The starting design is a 94-residue minibinder that lies across a sheet of its target, a RidA family protein from Pseudomonadota. All structures and outcomes here are computed, not measured in an assay.

Target: MDQTLYLSGQVGLIPGTQKLIPGGIAEETRQTMDNIRQVLSAYSYELNDVVKCTVFLNDMKDFPAFNEAYKRYFQSGHLPARSTVGVSGLAMNAKVEVECFAAK

Starting design: DEELLRALDNFEDALSGLGMSSPEMARLMRALTRLYIHAYAREHGQKVIGPLPVPTRNSIEAMLAKAERMAEKYPELAEAYRELRKEVEEYLSQ

The two are predicted to dock like this:
Amino acid sequence: MDQTLYLSGQVGLIPGTQKLIPGGIAEETRQTMDNIRQVLSAYSYELNDVVKCTVFLNDMKDFPAFNEAYKRYFQSGHLPARSTVGVSGLAMNAKVEVECFAAK
Amino acid sequence: DEELLRALDNFEDALSGLGMSSPEMARLMRALTRLYIHAYAREHGQKVIGPLPVPTRNSIEAMLAKAERMAEKYPELAEAYRELRKEVEEYLSQ
């Protein structure tokens, strides 16, 4: 089915809870990306189908640590388009929110 | 919509490149991204699955006004804004 799947922004909530994973920006990034992968899988999509992500960081100083964790979820040379901007007041006081869409 | 998608990408890249944090920039980025997704689906003849807000003429014009104010404040955005304005106005004329 060739459709565009919009994912509302995800934060690093522990699955099945309303609690952010502890451990800081690297742990929140990994949990956020795992949550995205789980939603994709529920629609029979995978990370390779992601076309673009928009990243919101509570503190732009976290960008290097965010990026290290984030890029490990994609194959080298196949990173989706990405825009990143800082914003205070993310849901649940998250350090990062990632909003992606996929298409196949 | 190919030119619009490129113009949106270019402006988003320029905006991201400022490396700044503000609620205004974040709201603009969300609006740009959502128009991008809508235009992408249309360019590819696809329906959108998920709770994507449907862009209206008023919401697109509001987004463009925010982009204009940002480009007046940050000269680094000026060229990308001009391209975005051109392509958005063309898109709205359809």

The binder's first helix pairs Asp9 and Glu12 with the target's Lys52. Its second helix covers the target's Thr54, Phe56 and Phe101, and a following loop runs along the target's Thr4 and Tyr6, backbone to backbone. Each mutant is built from and compared with the reference, the best design so far, and its swaps are kept only if it improves on it.

What is the expected outcome of M29K with V48I? Binding is predicted to weaken. Met29, on the second helix, rests against the target's Thr54, Phe56, Ser83 and Val85. Lysine hydrogen-bonds to Ser83 and the Thr84 backbone but leaves Thr54 and Phe56, and the binder's Glu12 loses its salt bridge. In the loop, Ile48 makes firmer contact with the target's Thr4. A charge in a partly hydrophobic pocket may be the cost, though the swaps are not separated.

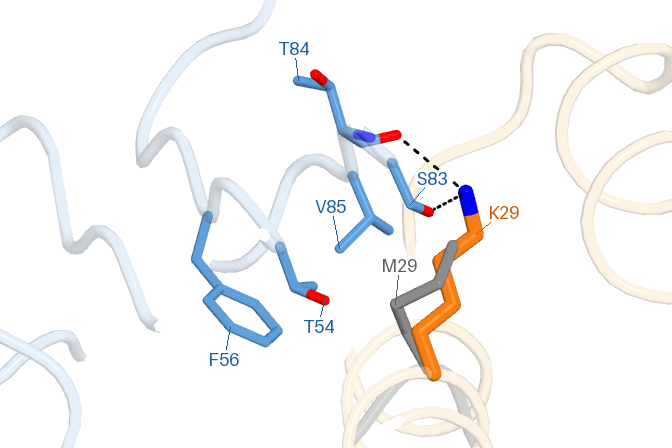
M29K beside the target's Thr54, Phe56 and Val85, with the old side chain gray, the new one orange and the target's residues blue. Throughout, dashed lines are the polar contacts of just the one model drawn; the description keeps to bonds found in a majority of the models.

Is the M29N, V48N mutant predicted to bind worse than the reference? Yes, far worse. It finds no dependable placement on the target, so its contacts are unknown. Asparagine is shorter and more polar than methionine and plausibly fills the pocket poorly, while Val48 only grazed the target to begin with.

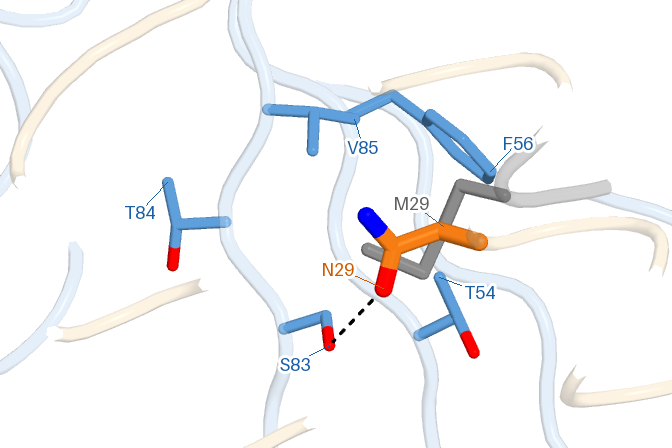
M29N with the target's Thr54, Phe56, Ser83 and Val85.

Are A41W and I49H worth making? Probably not; binding is predicted to fall sharply, and the complex is too uncertain to read. In the reference, Ala41 sits against the target's Thr4, and Ile49 touches Gln3, Leu5 and Tyr43 while its backbone pairs with Thr4 and Tyr6. A bulky tryptophan or a polar histidine could each disturb this edge.

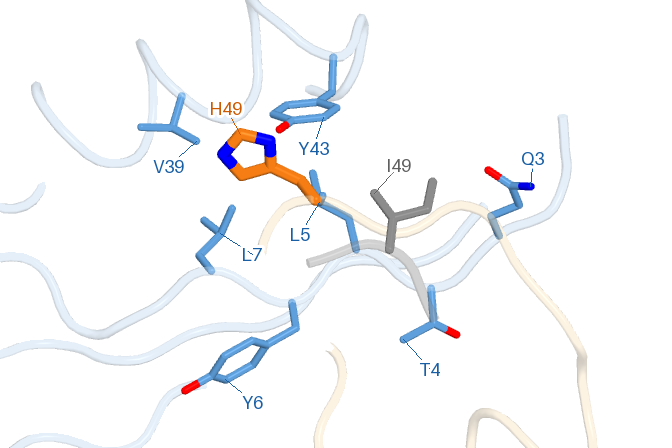
I49H, laid onto the reference's pose, near the target's Gln3, Leu5 and Tyr43.

What should we expect from G19W with A41F? Much weaker binding is predicted. Gly19, in the loop between the helices, hardly reaches the target's Met60, whereas tryptophan lies against both Met60 and Phe63. However, Phe41 keeps no stable contact, and the binder's Pro51 comes off the target's Tyr6. Both large rings tried at 41 accompany steep losses, suggesting limited room, although neither comes alone.

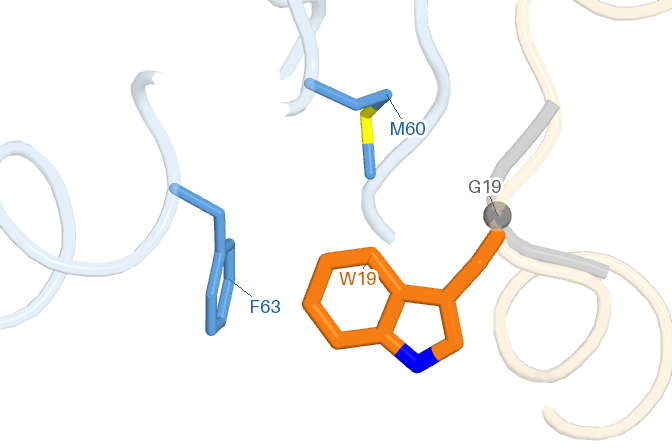
G19W with the target's Met60 and Phe63.

Is S21Y predicted to bind worse than the reference? Yes. Tyrosine keeps this loop position's contact with the target's Gly86 and adds Met60, but the binder's Ala26 loses Phe56 and its Met29 loses Thr54. Accommodating the ring seems to shift the second helix on the sheet.

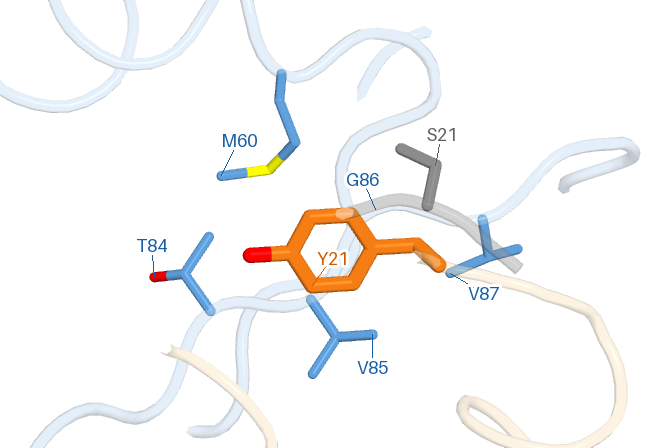
S21Y with the target's Met60 and Gly86.

Is it worth combining M20L and Q46K? Probably not; a large drop in binding is predicted. Met20 makes a backbone hydrogen bond to the target's Gly86, which Leu20 loses. In the other loop, Lys46 still reaches the target's Asp2, Gln3 and Lys104 but lacks glutamine's hydrogen bond to Thr4, and the binder's Ala41 also leaves Thr4. Both ends of the interface loosen, and either swap could be responsible.

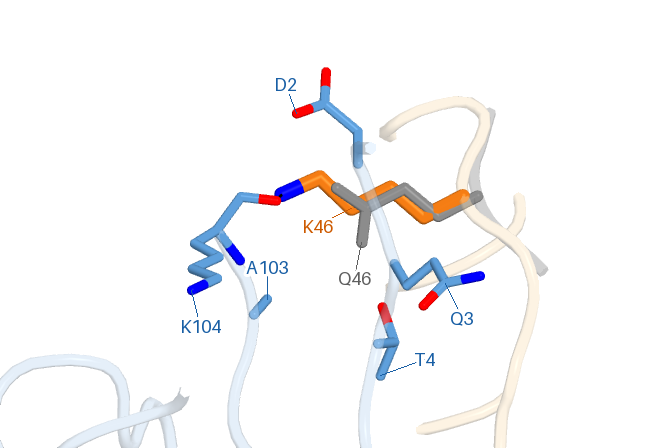
Q46K among the target's Asp2, Gln3, Thr4 and Lys104.

What is the expected outcome of K47P? Predicted binding is essentially unchanged. This loop residue holds the target's Thr4 through its backbone. Proline preserves that bond, presumably through its carbonyl, and adds a contact with Gln3, so the lysine side chain appears dispensable.

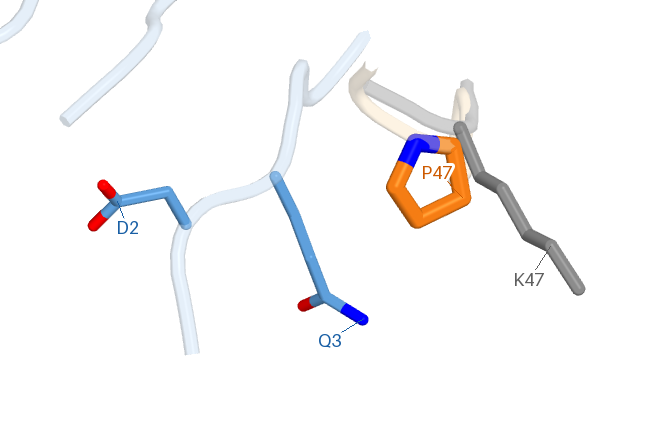
K47P beside the target's Asp2 and Gln3.

Is Y36F predicted to bind worse than the reference? No, it is about equivalent. Either ring on the second helix leans on the target's Lys52 and Phe101, so the hydroxyl seems to contribute little.

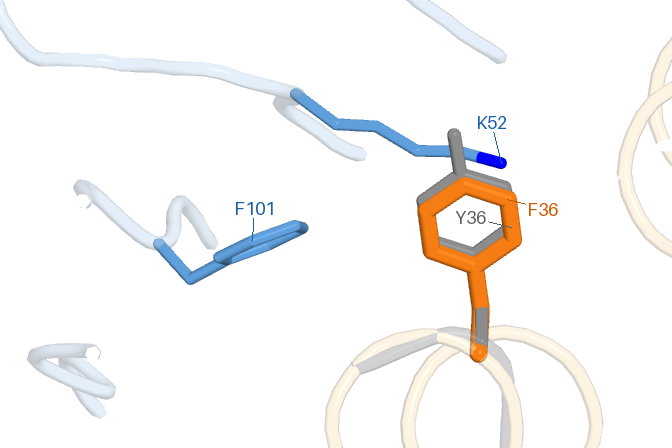
Y36F with the target's Lys52 and Phe101.

Would E12T with I37L pay off? Probably not; predicted binding falls steeply. Short, neutral threonine gives up Glu12's salt bridge to the target's Lys52 and its hydrogen bond to Ser83. Leu37 retains isoleucine's contacts with Tyr6 and Phe101 and adds Thr4, which the binder's Ala41 loses. The missing polar bonds are the likelier cause, but leucine's different shape may contribute.

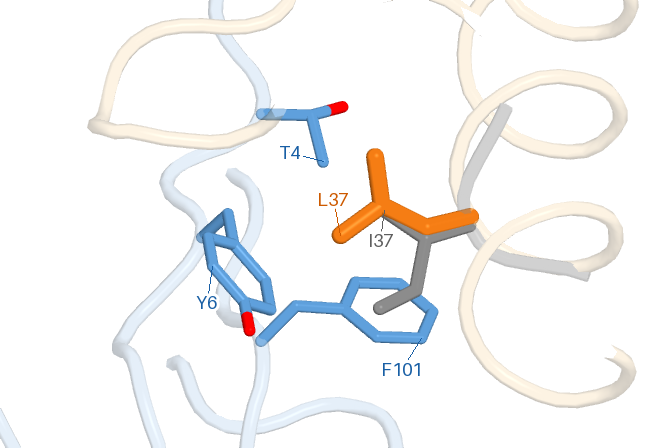
I37L with the target's Thr4, Tyr6 and Phe101.

What is the expected result of S21Q with I37V? Binding is predicted to improve, and this mutant becomes the reference. Gln21 stays on the target's Gly86 and adds hydrogen bonds to the backbone of Asn58 and Met60. Val37 keeps Tyr6 and Phe101, and the binder's Ser16 settles against Ser83. A flexible amide may reach loop backbone that serine cannot, without tyrosine's bulk, though valine may share the credit.

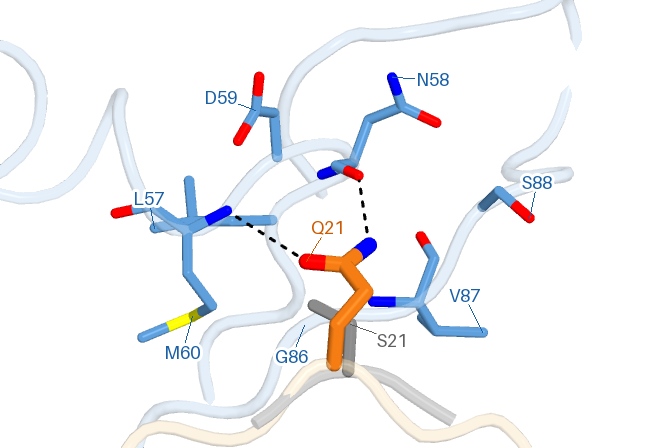
S21Q with the target's Asn58, Met60 and Gly86.

Is Y40F predicted to bind worse than this reference? No, about the same. Phenylalanine covers the target's Val51, Phe101 and Ala103 just as tyrosine does from the second helix. This hydrophobic patch apparently has no need of the hydroxyl.

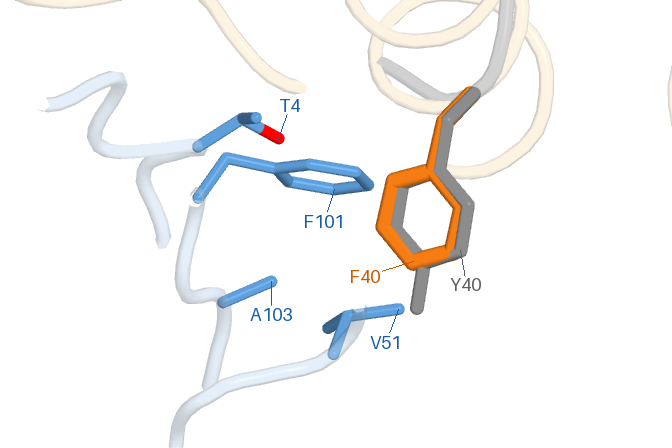
Y40F against the target's Val51, Phe101 and Ala103.

Are R30F and Y40S worth trying together? Probably not; predicted binding is far weaker, with no reliable arrangement of the two chains. In the reference, Arg30 lies on the target's Phe56 and forms a salt bridge with Glu97. Phenylalanine cannot supply that charge, and serine is too small to replace the ring at 40, so two likely anchors go at once.

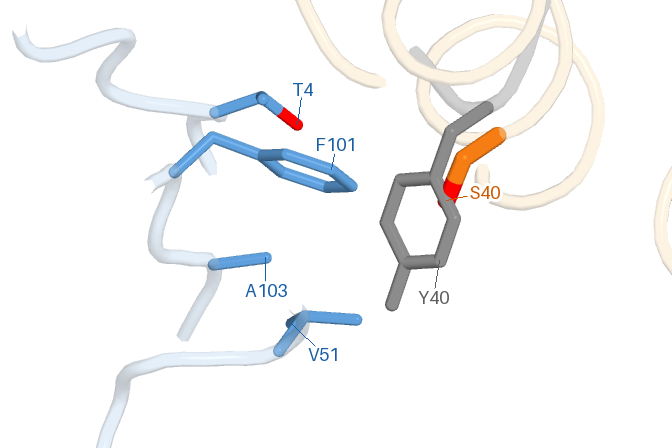
Y40S with the target's Val51, Phe101 and Ala103.

What is the expected outcome of R30H with Y36F? Predicted binding is much diminished. His30 still touches the target's Phe56 but makes no salt bridge to Glu97, while Phe36 keeps tyrosine's contacts. Since Y36F alone was neutral in the earlier reference, the evidence points to losing arginine's reach and positive charge.

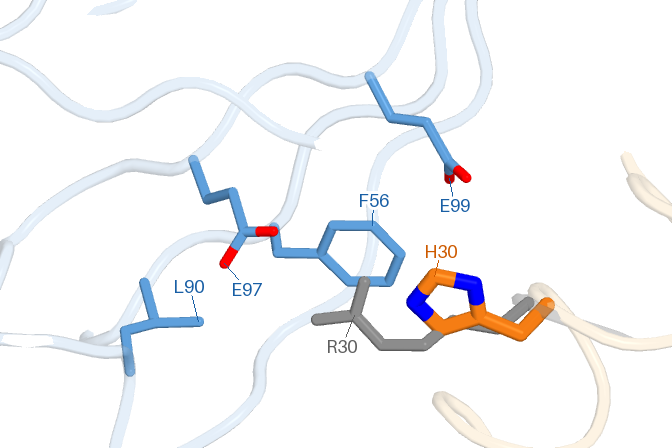
R30H with the target's Phe56 and Glu97.

Is the Y40K, P51S mutant predicted to bind worse than the reference? Yes, by a wide margin, and its position on the target is unresolved. Lysine would bring a charge to the hydrophobic patch that Tyr40 covers, and serine removes the proline that rests on the target's Tyr6. Either could explain the loss.

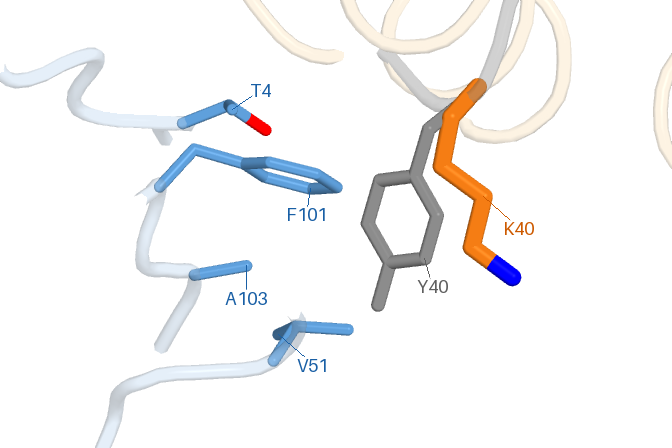
Y40K near the target's Val51, Phe101 and Ala103.

Is P23D worth making? Probably, yes. A gain in binding is predicted, and the mutant becomes the reference. Pro23, at the start of the second helix, only brushes the target's Val87. Aspartate hydrogen-bonds to both the side chain and backbone of Ser88. The binder's Gln21 gains a bond to the Val87 backbone and Met29 reaches Thr84, although Ala26 leaves Val87. A short carboxylate seems well matched to this loop's hydrogen-bond donors.

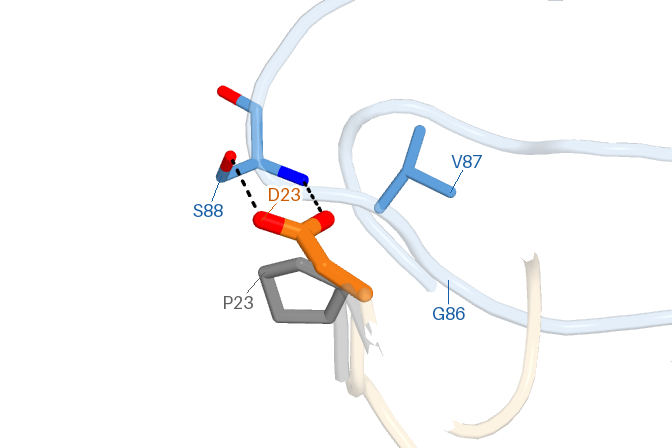
P23D beside the target's Val87 and Ser88.

What should Y40F with K47R do? Binding is expected to stay about the same. Phe40 again covers the target's Val51, Phe101 and Ala103, and Arg47 keeps the backbone bond to Thr4. Both swaps preserve the features that seem to matter.

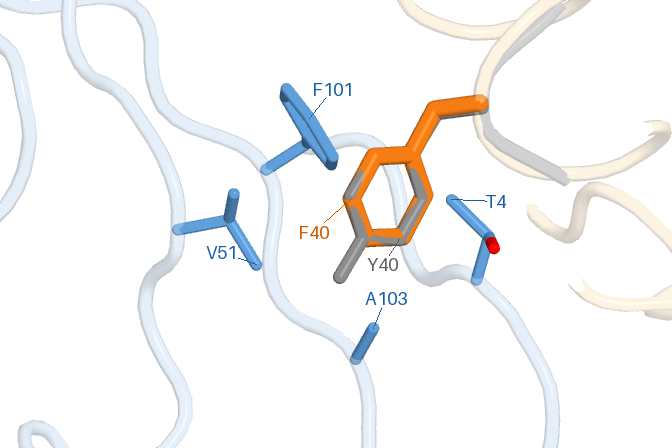
Y40F with the target's Val51, Phe101 and Ala103.

Is the T33S, L52E mutant predicted to bind worse than the reference? Yes. Ser33, midway along the second helix, lacks threonine's hydrogen bond to the target's Thr54, and Glu52 in the loop scarcely meets Tyr6, where leucine rested. The binder's Met29 loses Thr54 and Thr84, and Pro51 loses Tyr6. Threonine's methyl may orient its hydroxyl, and a carboxylate suits an aromatic face poorly, but the two effects cannot be separated.

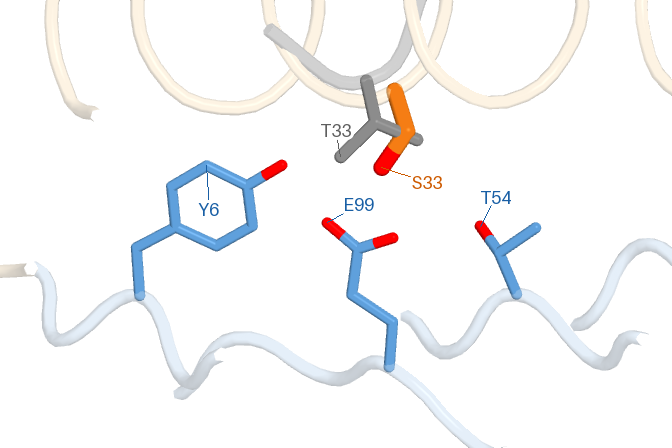
T33S with the target's Tyr6, Thr54 and Glu99.

The best design carries S21Q, P23D and I37V. It is predicted to bind far better than the starting design, with a confidently modelled interface.

Final design: DEELLRALDNFEDALSGLGMQSDEMARLMRALTRLYVHAYAREHGQKVIGPLPVPTRNSIEAMLAKAERMAEKYPELAEAYRELRKEVEEYLSQ

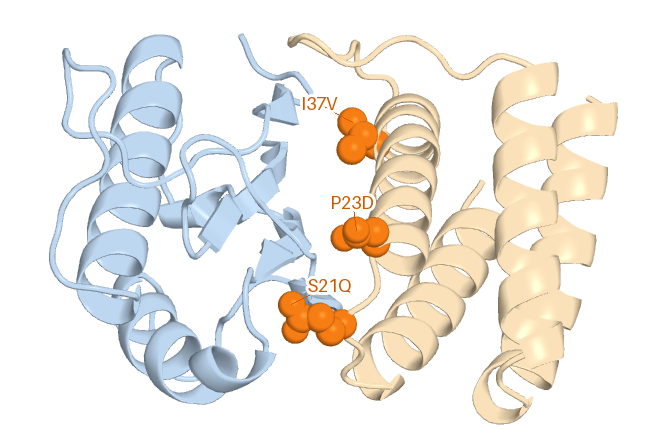
The final complex, with the target pale blue, the binder pale orange and the side chains that differ from the start as orange spheres.

For this target, the predictions favor a hydrophobic center flanked by well-placed polar groups. The center uses methionine at binder position 29, threonine at 33, valine or isoleucine at 37, and tyrosine or phenylalanine at 36 and 40. Acids at 9 and 12 meet the target's Lys52, and arginine at 30 meets its Glu97, the best supported of these charge pairs. Glutamine at 21 and aspartate at 23 suit the loops around the target's Asn58 and Ser88. Along the target's Thr4 and Tyr6, the predictions favor intact backbone pairing, with the binder's Gln46, Ile49, Pro51 and Leu52 retained and some freedom at 47.

They disfavor tyrosine at 21 and, on the weaker evidence of paired swaps, large rings at 41, a shorter neutral residue at 12, and small polar or charged replacements at 29, 40 or 52.